Nanobody mutations at the interface with a bacterial DUF448 protein

The target is a bacterial DUF448 domain-containing protein, possibly a single domain of it. Its site combines a strand, the loop that follows and nearby helices.

Target sequence: MPNRSSKAGHIPQRTCVVCRKKSDKRKLMRFVLLDFEIVFDLNCDIKKRGYYVCDDNNCLQKLEKRVKKILRGRS

Starting nanobody (VHH): QVQLVESGGGSVQAGGSLRLSCAASGQTSSIISFGWFRQAPGKEREGVAALMTRGGLTYYADSVKGRFTVSLDNAKNTVYLQMNSLKPEDTALYYCAAGKHFGYNFEGEDNYDYWGQGTQVTVSA

Predicted starting complex, target first:
Amino acid sequence: MPNRSSKAGHIPQRTCVVCRKKSDKRKLMRFVLLDFEIVFDLNCDIKKRGYYVCDDNNCLQKLEKRVKKILRGRS
Amino acid sequence: QVQLVESGGGSVQAGGSLRLSCAASGQTSSIISFGWFRQAPGKEREGVAALMTRGGLTYYADSVKGRFTVSLDNAKNTVYLQMNSLKPEDTALYYCAAGKHFGYNFEGEDNYDYWGQGTQVTVSA
């Protein structure tokens, strides 16, 4: 039977861009990049690529620097 | 629809303290950020402080760092601005704002979807 076309009860996993820990998507804070700026979009209203970060102060304090490195490596 | 009501304004002597409150009501589950802005007579409105409802992320204008503290009581849907060591230049109409998104440009008014009517703070020398 189905070759994983759908899985009931599956909770998506996402990786924090700062600490690289994989966690339940709901335990992370979603943000998007708009004009190279971080915009938190916890309600998933913005149709852009989502990035994720722990809602932990250690990760959040490092987020801006980490994103700047990501943007430099991609441009 | 979200409504924001500020309170706690008043008159105080320089060096004094005030605590502003902003109670949010309505469809508040979509709010992820709160901001405090102020407008002194003859000046443009400026961002003072902001916070996200998760993660403890806060922002302060340089002119208020170390003197003002923004905080949130999730149970009451109420954000506070504790203002210590007040100076005459802090005299302004203070506005509460709330947003469904939060950008790192915390002073940008366009980041906020809902606004209160403001509460007056007057600091005398």

All structures and binding effects here are inferred by computation, not observed in experiments. Residues are numbered sequentially along each chain, without an antibody numbering scheme.

The site centres on target F40, with the hydrophobic M29, I38 and L42 around it. In the starting binder, I32 in CDR1, M52 and L57 in CDR2, and F102 and Y104 in CDR3 all rest against target F40. Among the polar contacts, binder R54 forms a salt bridge with target D55, binder H101 hydrogen-bonds to target D41, and binder S30 makes a backbone hydrogen bond with target N43. Each step mutates the running best and is compared with it, and only improvements are carried forward.

Step 1. Y104L in CDR3 is predicted to improve binding and becomes the running best. The tyrosine lies against target I38, F40 and E64, and its backbone hydrogen-bonds to that of I38. Leucine keeps these neighbours but loses the bond. A smaller, wholly nonpolar side chain may fit the patch well enough to outweigh that loss.

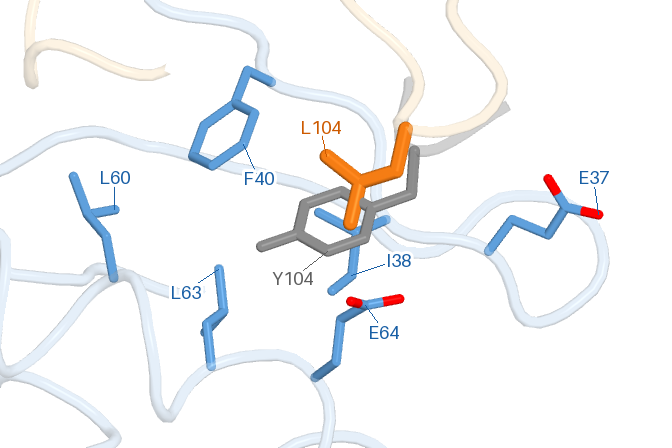
Y104L, with the old side chain in gray, the new one in orange and target residues, including I38, F40 and E64, in blue. Dashes in these pictures mark polar contacts in a single prediction; some don't hold up in repeat predictions, and the text doesn't count them.

Step 2. With S30N in CDR1 and F102I in CDR3, the modelled interaction gets much weaker. Binder position 30 retains its backbone hydrogen bond with target N43, and isoleucine, like phenylalanine, touches target F40 and pairs with its backbone. The contacts therefore do not explain the drop. A branched side chain may cover F40 less well than a flat ring, but either mutation could be responsible.

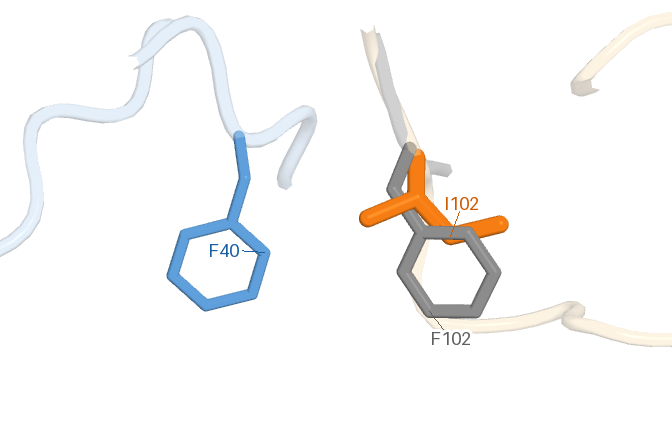
F102I beside target F40.

Step 3. H101I with L104D, both in CDR3, comes out far behind in the prediction. In the running best, binder H101 hydrogen-bonds to target D41 and D45 and leans on I46, while binder L104 covers target I38, F40 and E64. The mutant cannot be placed reliably. Aspartate would bring a negative charge next to hydrophobic residues and a glutamate, a plausible penalty that this pair alone cannot establish.

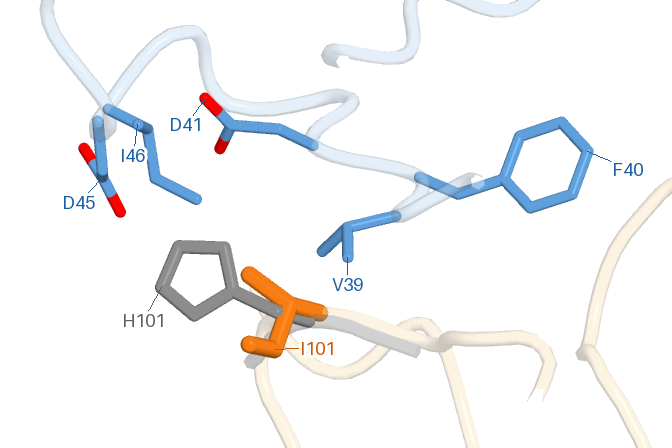
H101I near target D41, D45 and I46.

Step 4. Combining L57S in CDR2 with L104P is predicted to be strongly deleterious. Binder L57 normally contacts target F40 and L60, and binder L104 also meets F40, but no dependable arrangement emerges once both are replaced. Serine offers less hydrophobic surface, and proline restricts the backbone and may distort CDR3. Their effects cannot be separated.

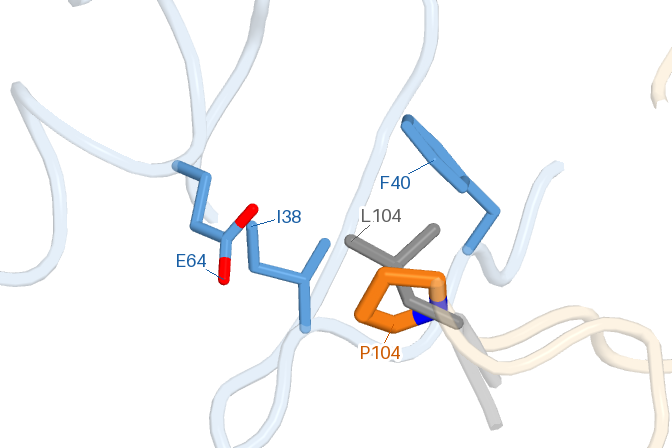
L104P with target I38, F40 and E64.

Step 5. H101I alone is predicted to be neutral, so histidine stays. Isoleucine gives up the hydrogen bonds to target D41 and D45 and sits against V39 and I46, apparently trading polar contact for nonpolar contact at little cost. This points to L104D as the main liability in step 3.

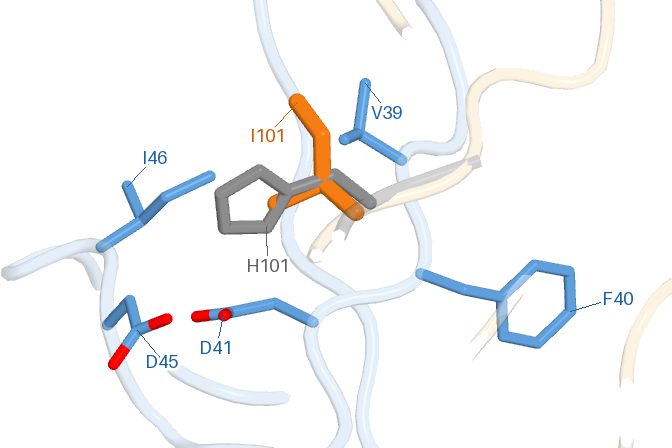
H101I among target V39, D41, D45 and I46.

Step 6. Pairing H101I with E107W in CDR3 leaves the modelled interaction about as strong as before, and neither is kept. Isoleucine now touches only target V39, and binder position 107 has no lasting target contact as either glutamate or tryptophan. Elsewhere, binder L104 gains a backbone hydrogen bond with target I38, while binder R54 loses contact with target L42. Hydrophobic bulk at 107 seems to add nothing.

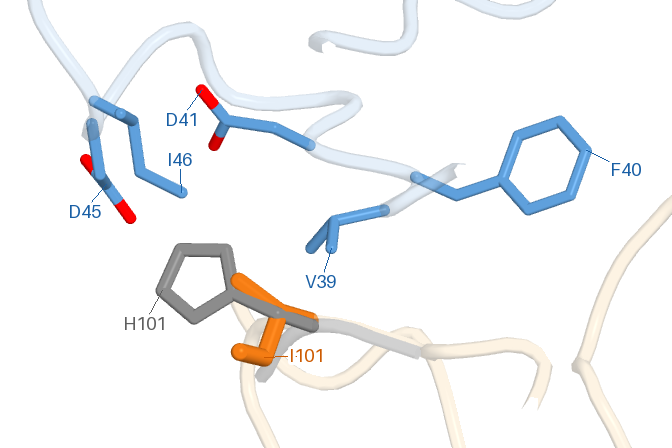
H101I alongside target V39, F40, D41 and I46.

Step 7. The design carrying R54Y in CDR2 and F102W is predicted to bind far worse. Binder R54 lies along target M29 and L42 and pairs its charge with D55, and binder F102 engages target F40. The mutant's position on the target is uncertain. Tyrosine cannot form the salt bridge, and tryptophan may be too large for its place, so either could contribute.

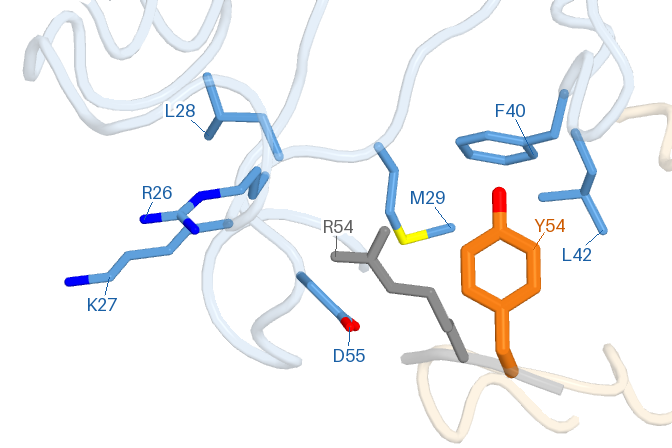
R54Y near target M29, L42 and D55.

Step 8. I32L in CDR1 together with L57Y is predicted to impair binding severely. Beforehand, binder I32 touches target F40 and L42, and binder L57 touches target F40 and L60. Afterwards there is no trustworthy model of the complex. Both replacements remain largely hydrophobic, which suggests that shape matters at one or both positions.

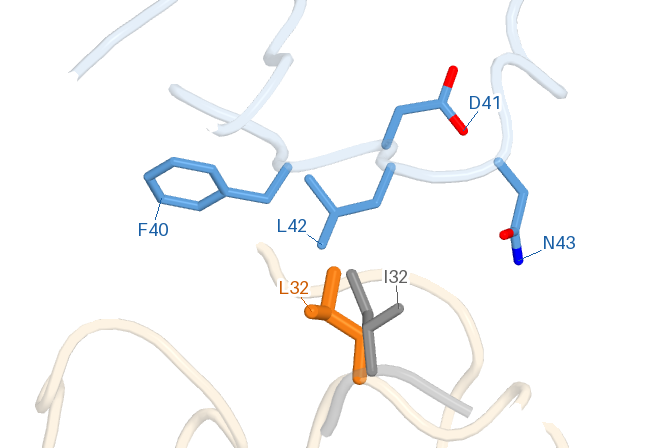
I32L next to target F40, L42 and N43.

Step 9. G56S in CDR2 with Y112W in CDR3 comes out ahead in the prediction, and both mutations join Y104L in the running best. Where glycine makes no stable contact, serine hydrogen-bonds to target N57. The adjacent binder L57 also gains contact with target N57 and Q61, extending the interface along the helix. Binder position 112 has no consistent target contact before or after, so serine is the likelier contributor, although the pair does not isolate it.

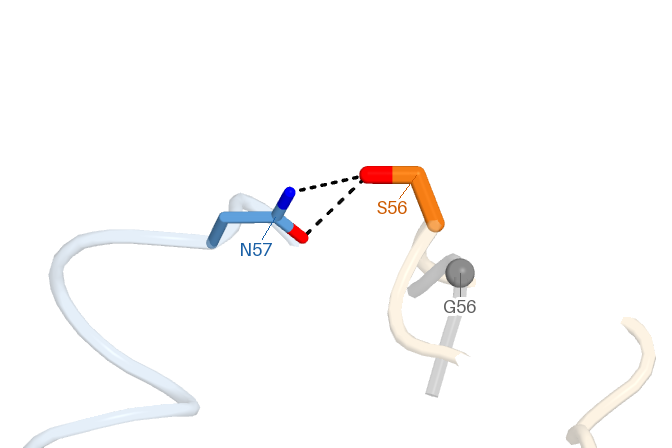
G56S beside target N57.

Step 10. L104F comes out level in the prediction, and leucine is retained. Phenylalanine keeps the contacts with target I38, F40 and E64 and also reaches L63, with no clear benefit. Since a ring evidently fits here, the starting tyrosine's disadvantage may lie in its hydroxyl more than its size.

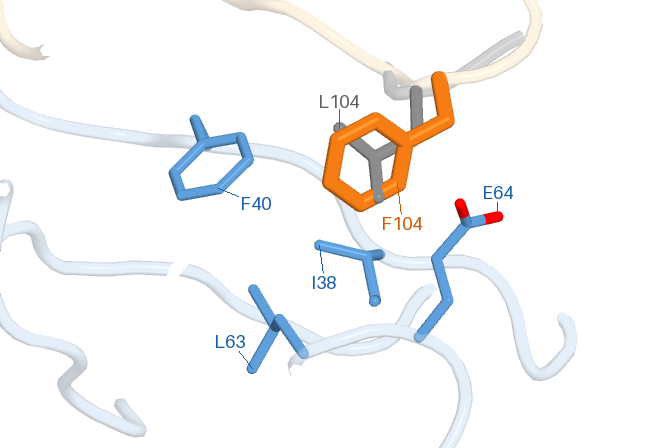
L104F among target I38, F40, L63 and E64.

Step 11. When I32L and F102W are combined, the modelled interaction gets much weaker. Both original binder residues press against target F40, with I32 also meeting target L42, and the mutant has no reliable placement. Each mutation has now accompanied a large loss with different partners. This suggests a tight fit around F40, though neither is tested alone.

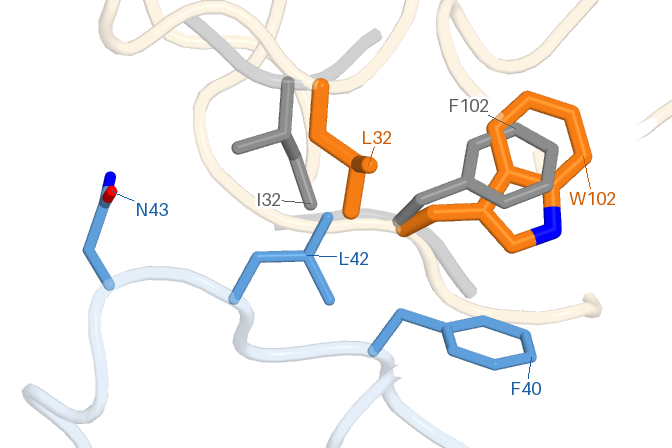
F102W and I32L with target F40, L42 and N43.

Step 12. S56E is predicted to impair binding. Serine's hydrogen bond to target N57 gives way to a glancing contact, and binder L57 loses its packing against target N57 and Q61. Glutamate may be too long, or too costly to strip of water, for this spot. The result supports a contribution from serine in step 9.

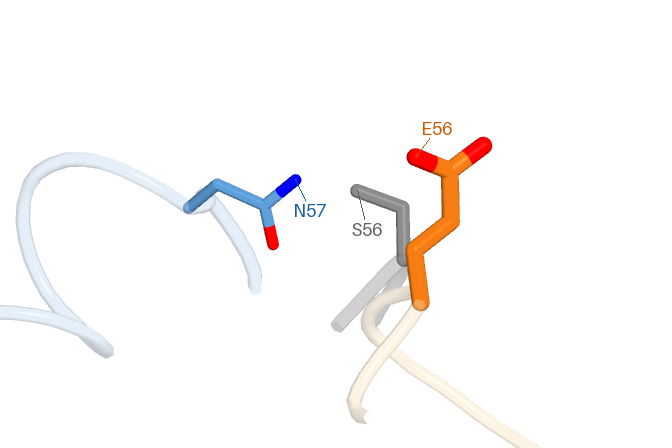
S56E next to target N57.

Step 13. S29L in CDR1 plus F102I is predicted to be strongly deleterious. Binder position 29 only grazes target N43 with either side chain, and I102 preserves the backbone bond and packing with target F40. The losses appear in CDR2: binder R54 parts from target M29 and D55, and binder L57 no longer rests on target N57. F102I, shared with step 2, is the likelier cause.

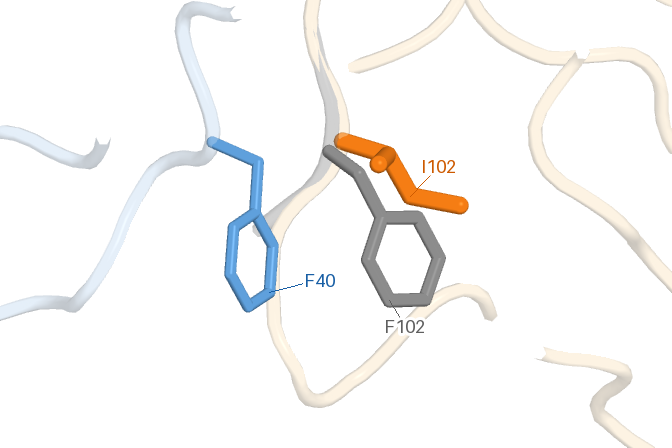
F102I shown with target F40.

Step 14. With L104A, the nanobody is predicted to bind worse. Leucine spans target I38, F40 and E64, whereas alanine merely brushes I38. Binder L57 also loses its packing against target N57 and Q61. A methyl group seems too small for a patch that leucine and phenylalanine both cover.

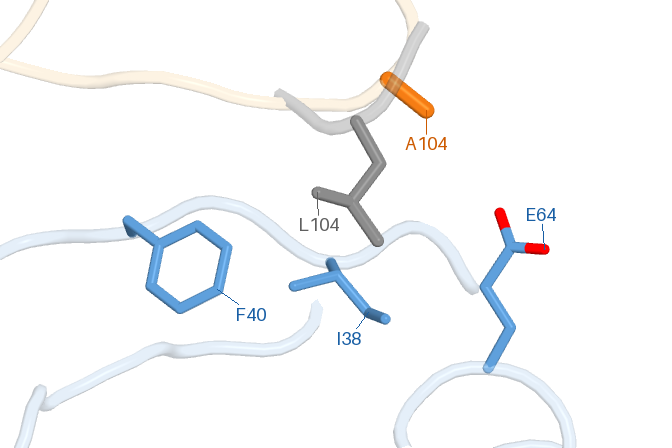
L104A near target I38, F40 and E64.

Step 15. L57I comes out behind in the prediction. Leucine lies along target N57, L60 and Q61 and makes a backbone hydrogen bond with N57, while isoleucine contacts target F40 and L60 only. Binder M52 gains contact with target L42, and binder L104 a backbone bond with target I38, but these do not compensate. Branching closer to the backbone probably suits the helix surface less well.

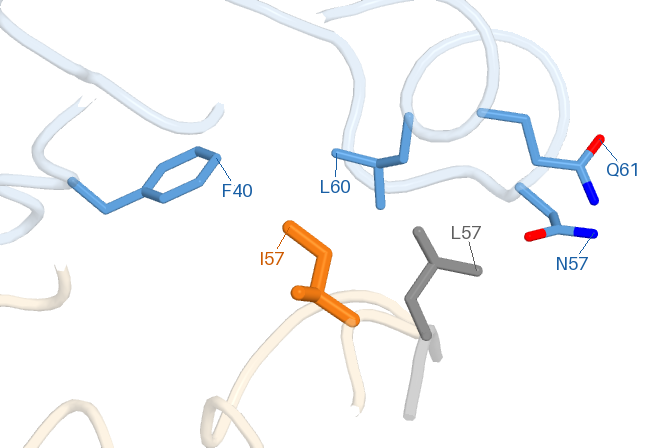
L57I among target F40, N57, L60 and Q61.

Step 16. G55N in CDR2 is predicted to be neutral and is not kept. Glycine skims target M29, D55 and L60, whereas asparagine rests against D55 and hydrogen-bonds to it. Backbone hydrogen bonds also appear between binder K100 and target N43, and between binder L104 and target I38. However, binder S56 loses its bond to target N57, and binder L57 its contact with target Q61, so gains and losses appear to cancel.

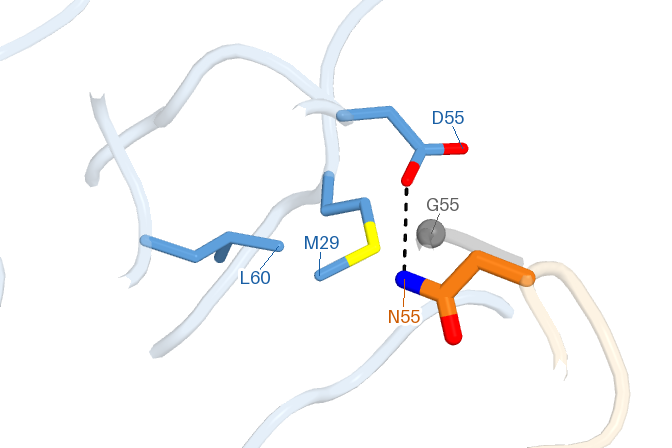
G55N with target M29, D55 and L60.

Step 17. F102T makes the modelled interaction much weaker. Threonine still touches target F40 and pairs with its backbone, and binder L57 gains contact with F40. Yet, as in step 13, binder R54 loses target M29 and the D55 salt bridge, and binder L57 slips off target N57. This single mutation shows that the side chain at 102 matters in the model, perhaps because the ring holds the nanobody at an angle that lets CDR2 engage.

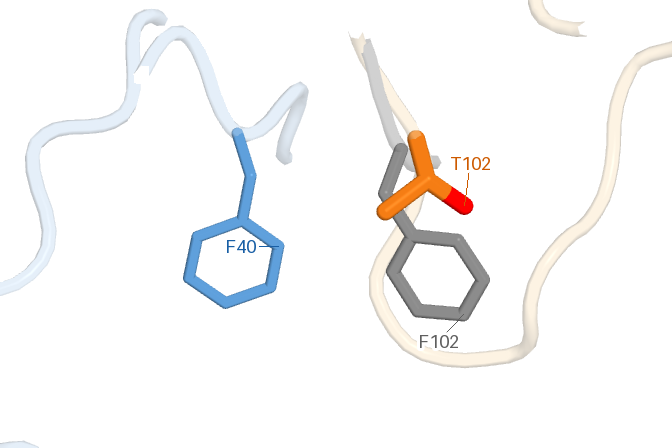
F102T beside target F40.

Step 18. R54Y with H101W is predicted to bind far worse. In the running best, binder R54 hydrogen-bonds to the backbone of target R26 and L28, lies along M29 and L42, and forms the salt bridge with D55. Binder H101 contacts target D41 and I46 and hydrogen-bonds to D45. The mutant cannot be positioned with confidence. Losing the arginine's network is a plausible cause, as in step 7, but tryptophan's bulk may also count.

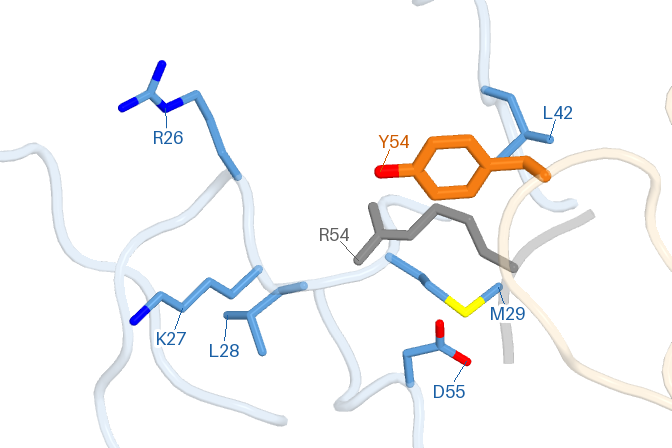
R54Y among target R26, L28, M29, L42 and D55.

The best design overall is the one from step 9, carrying G56S, Y104L and Y112W. It is predicted to bind far better than the start, with moderate confidence in the modelled interface.

Final sequence: QVQLVESGGGSVQAGGSLRLSCAASGQTSSIISFGWFRQAPGKEREGVAALMTRGSLTYYADSVKGRFTVSLDNAKNTVYLQMNSLKPEDTALYYCAAGKHFGLNFEGEDNWDYWGQGTQVTVSA

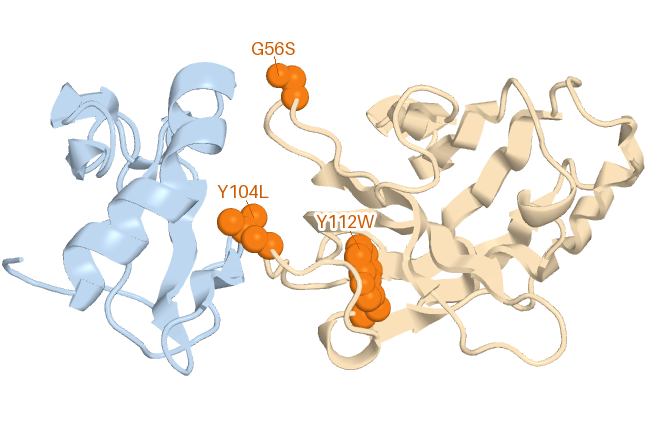
The whole final complex, with the target in pale blue, the binder in pale orange and the side chains from G56S, Y104L and Y112W as orange spheres.

The predictions favor a binder that surrounds target F40 and its hydrophobic neighbours with well-fitted nonpolar side chains, here I32, M52, F102 and L104. At binder position 102 they favor phenylalanine: threonine is strongly deleterious even with the backbone hydrogen bond intact, and every pair containing isoleucine or tryptophan there falls far behind. Position 104 suits leucine or phenylalanine better than tyrosine or alanine. Aspartate is probably best avoided there, while the evidence against L104P and I32L comes only from pairs.

In CDR2, the predictions favor a small hydrogen-bonding serine at 56 and leucine at 57, facing the target helix from N57 to Q61. Glutamate at 56 and even the conservative isoleucine at 57 weaken the modelled interaction. Arginine at binder position 54 appears worth keeping, since it offers a positive charge to target D55 and hydrogen bonds to the nearby backbone, although it is never replaced alone. There is more freedom at binder positions 101, 55 and 107, which tolerate isoleucine, asparagine and tryptophan respectively, without predicted gain.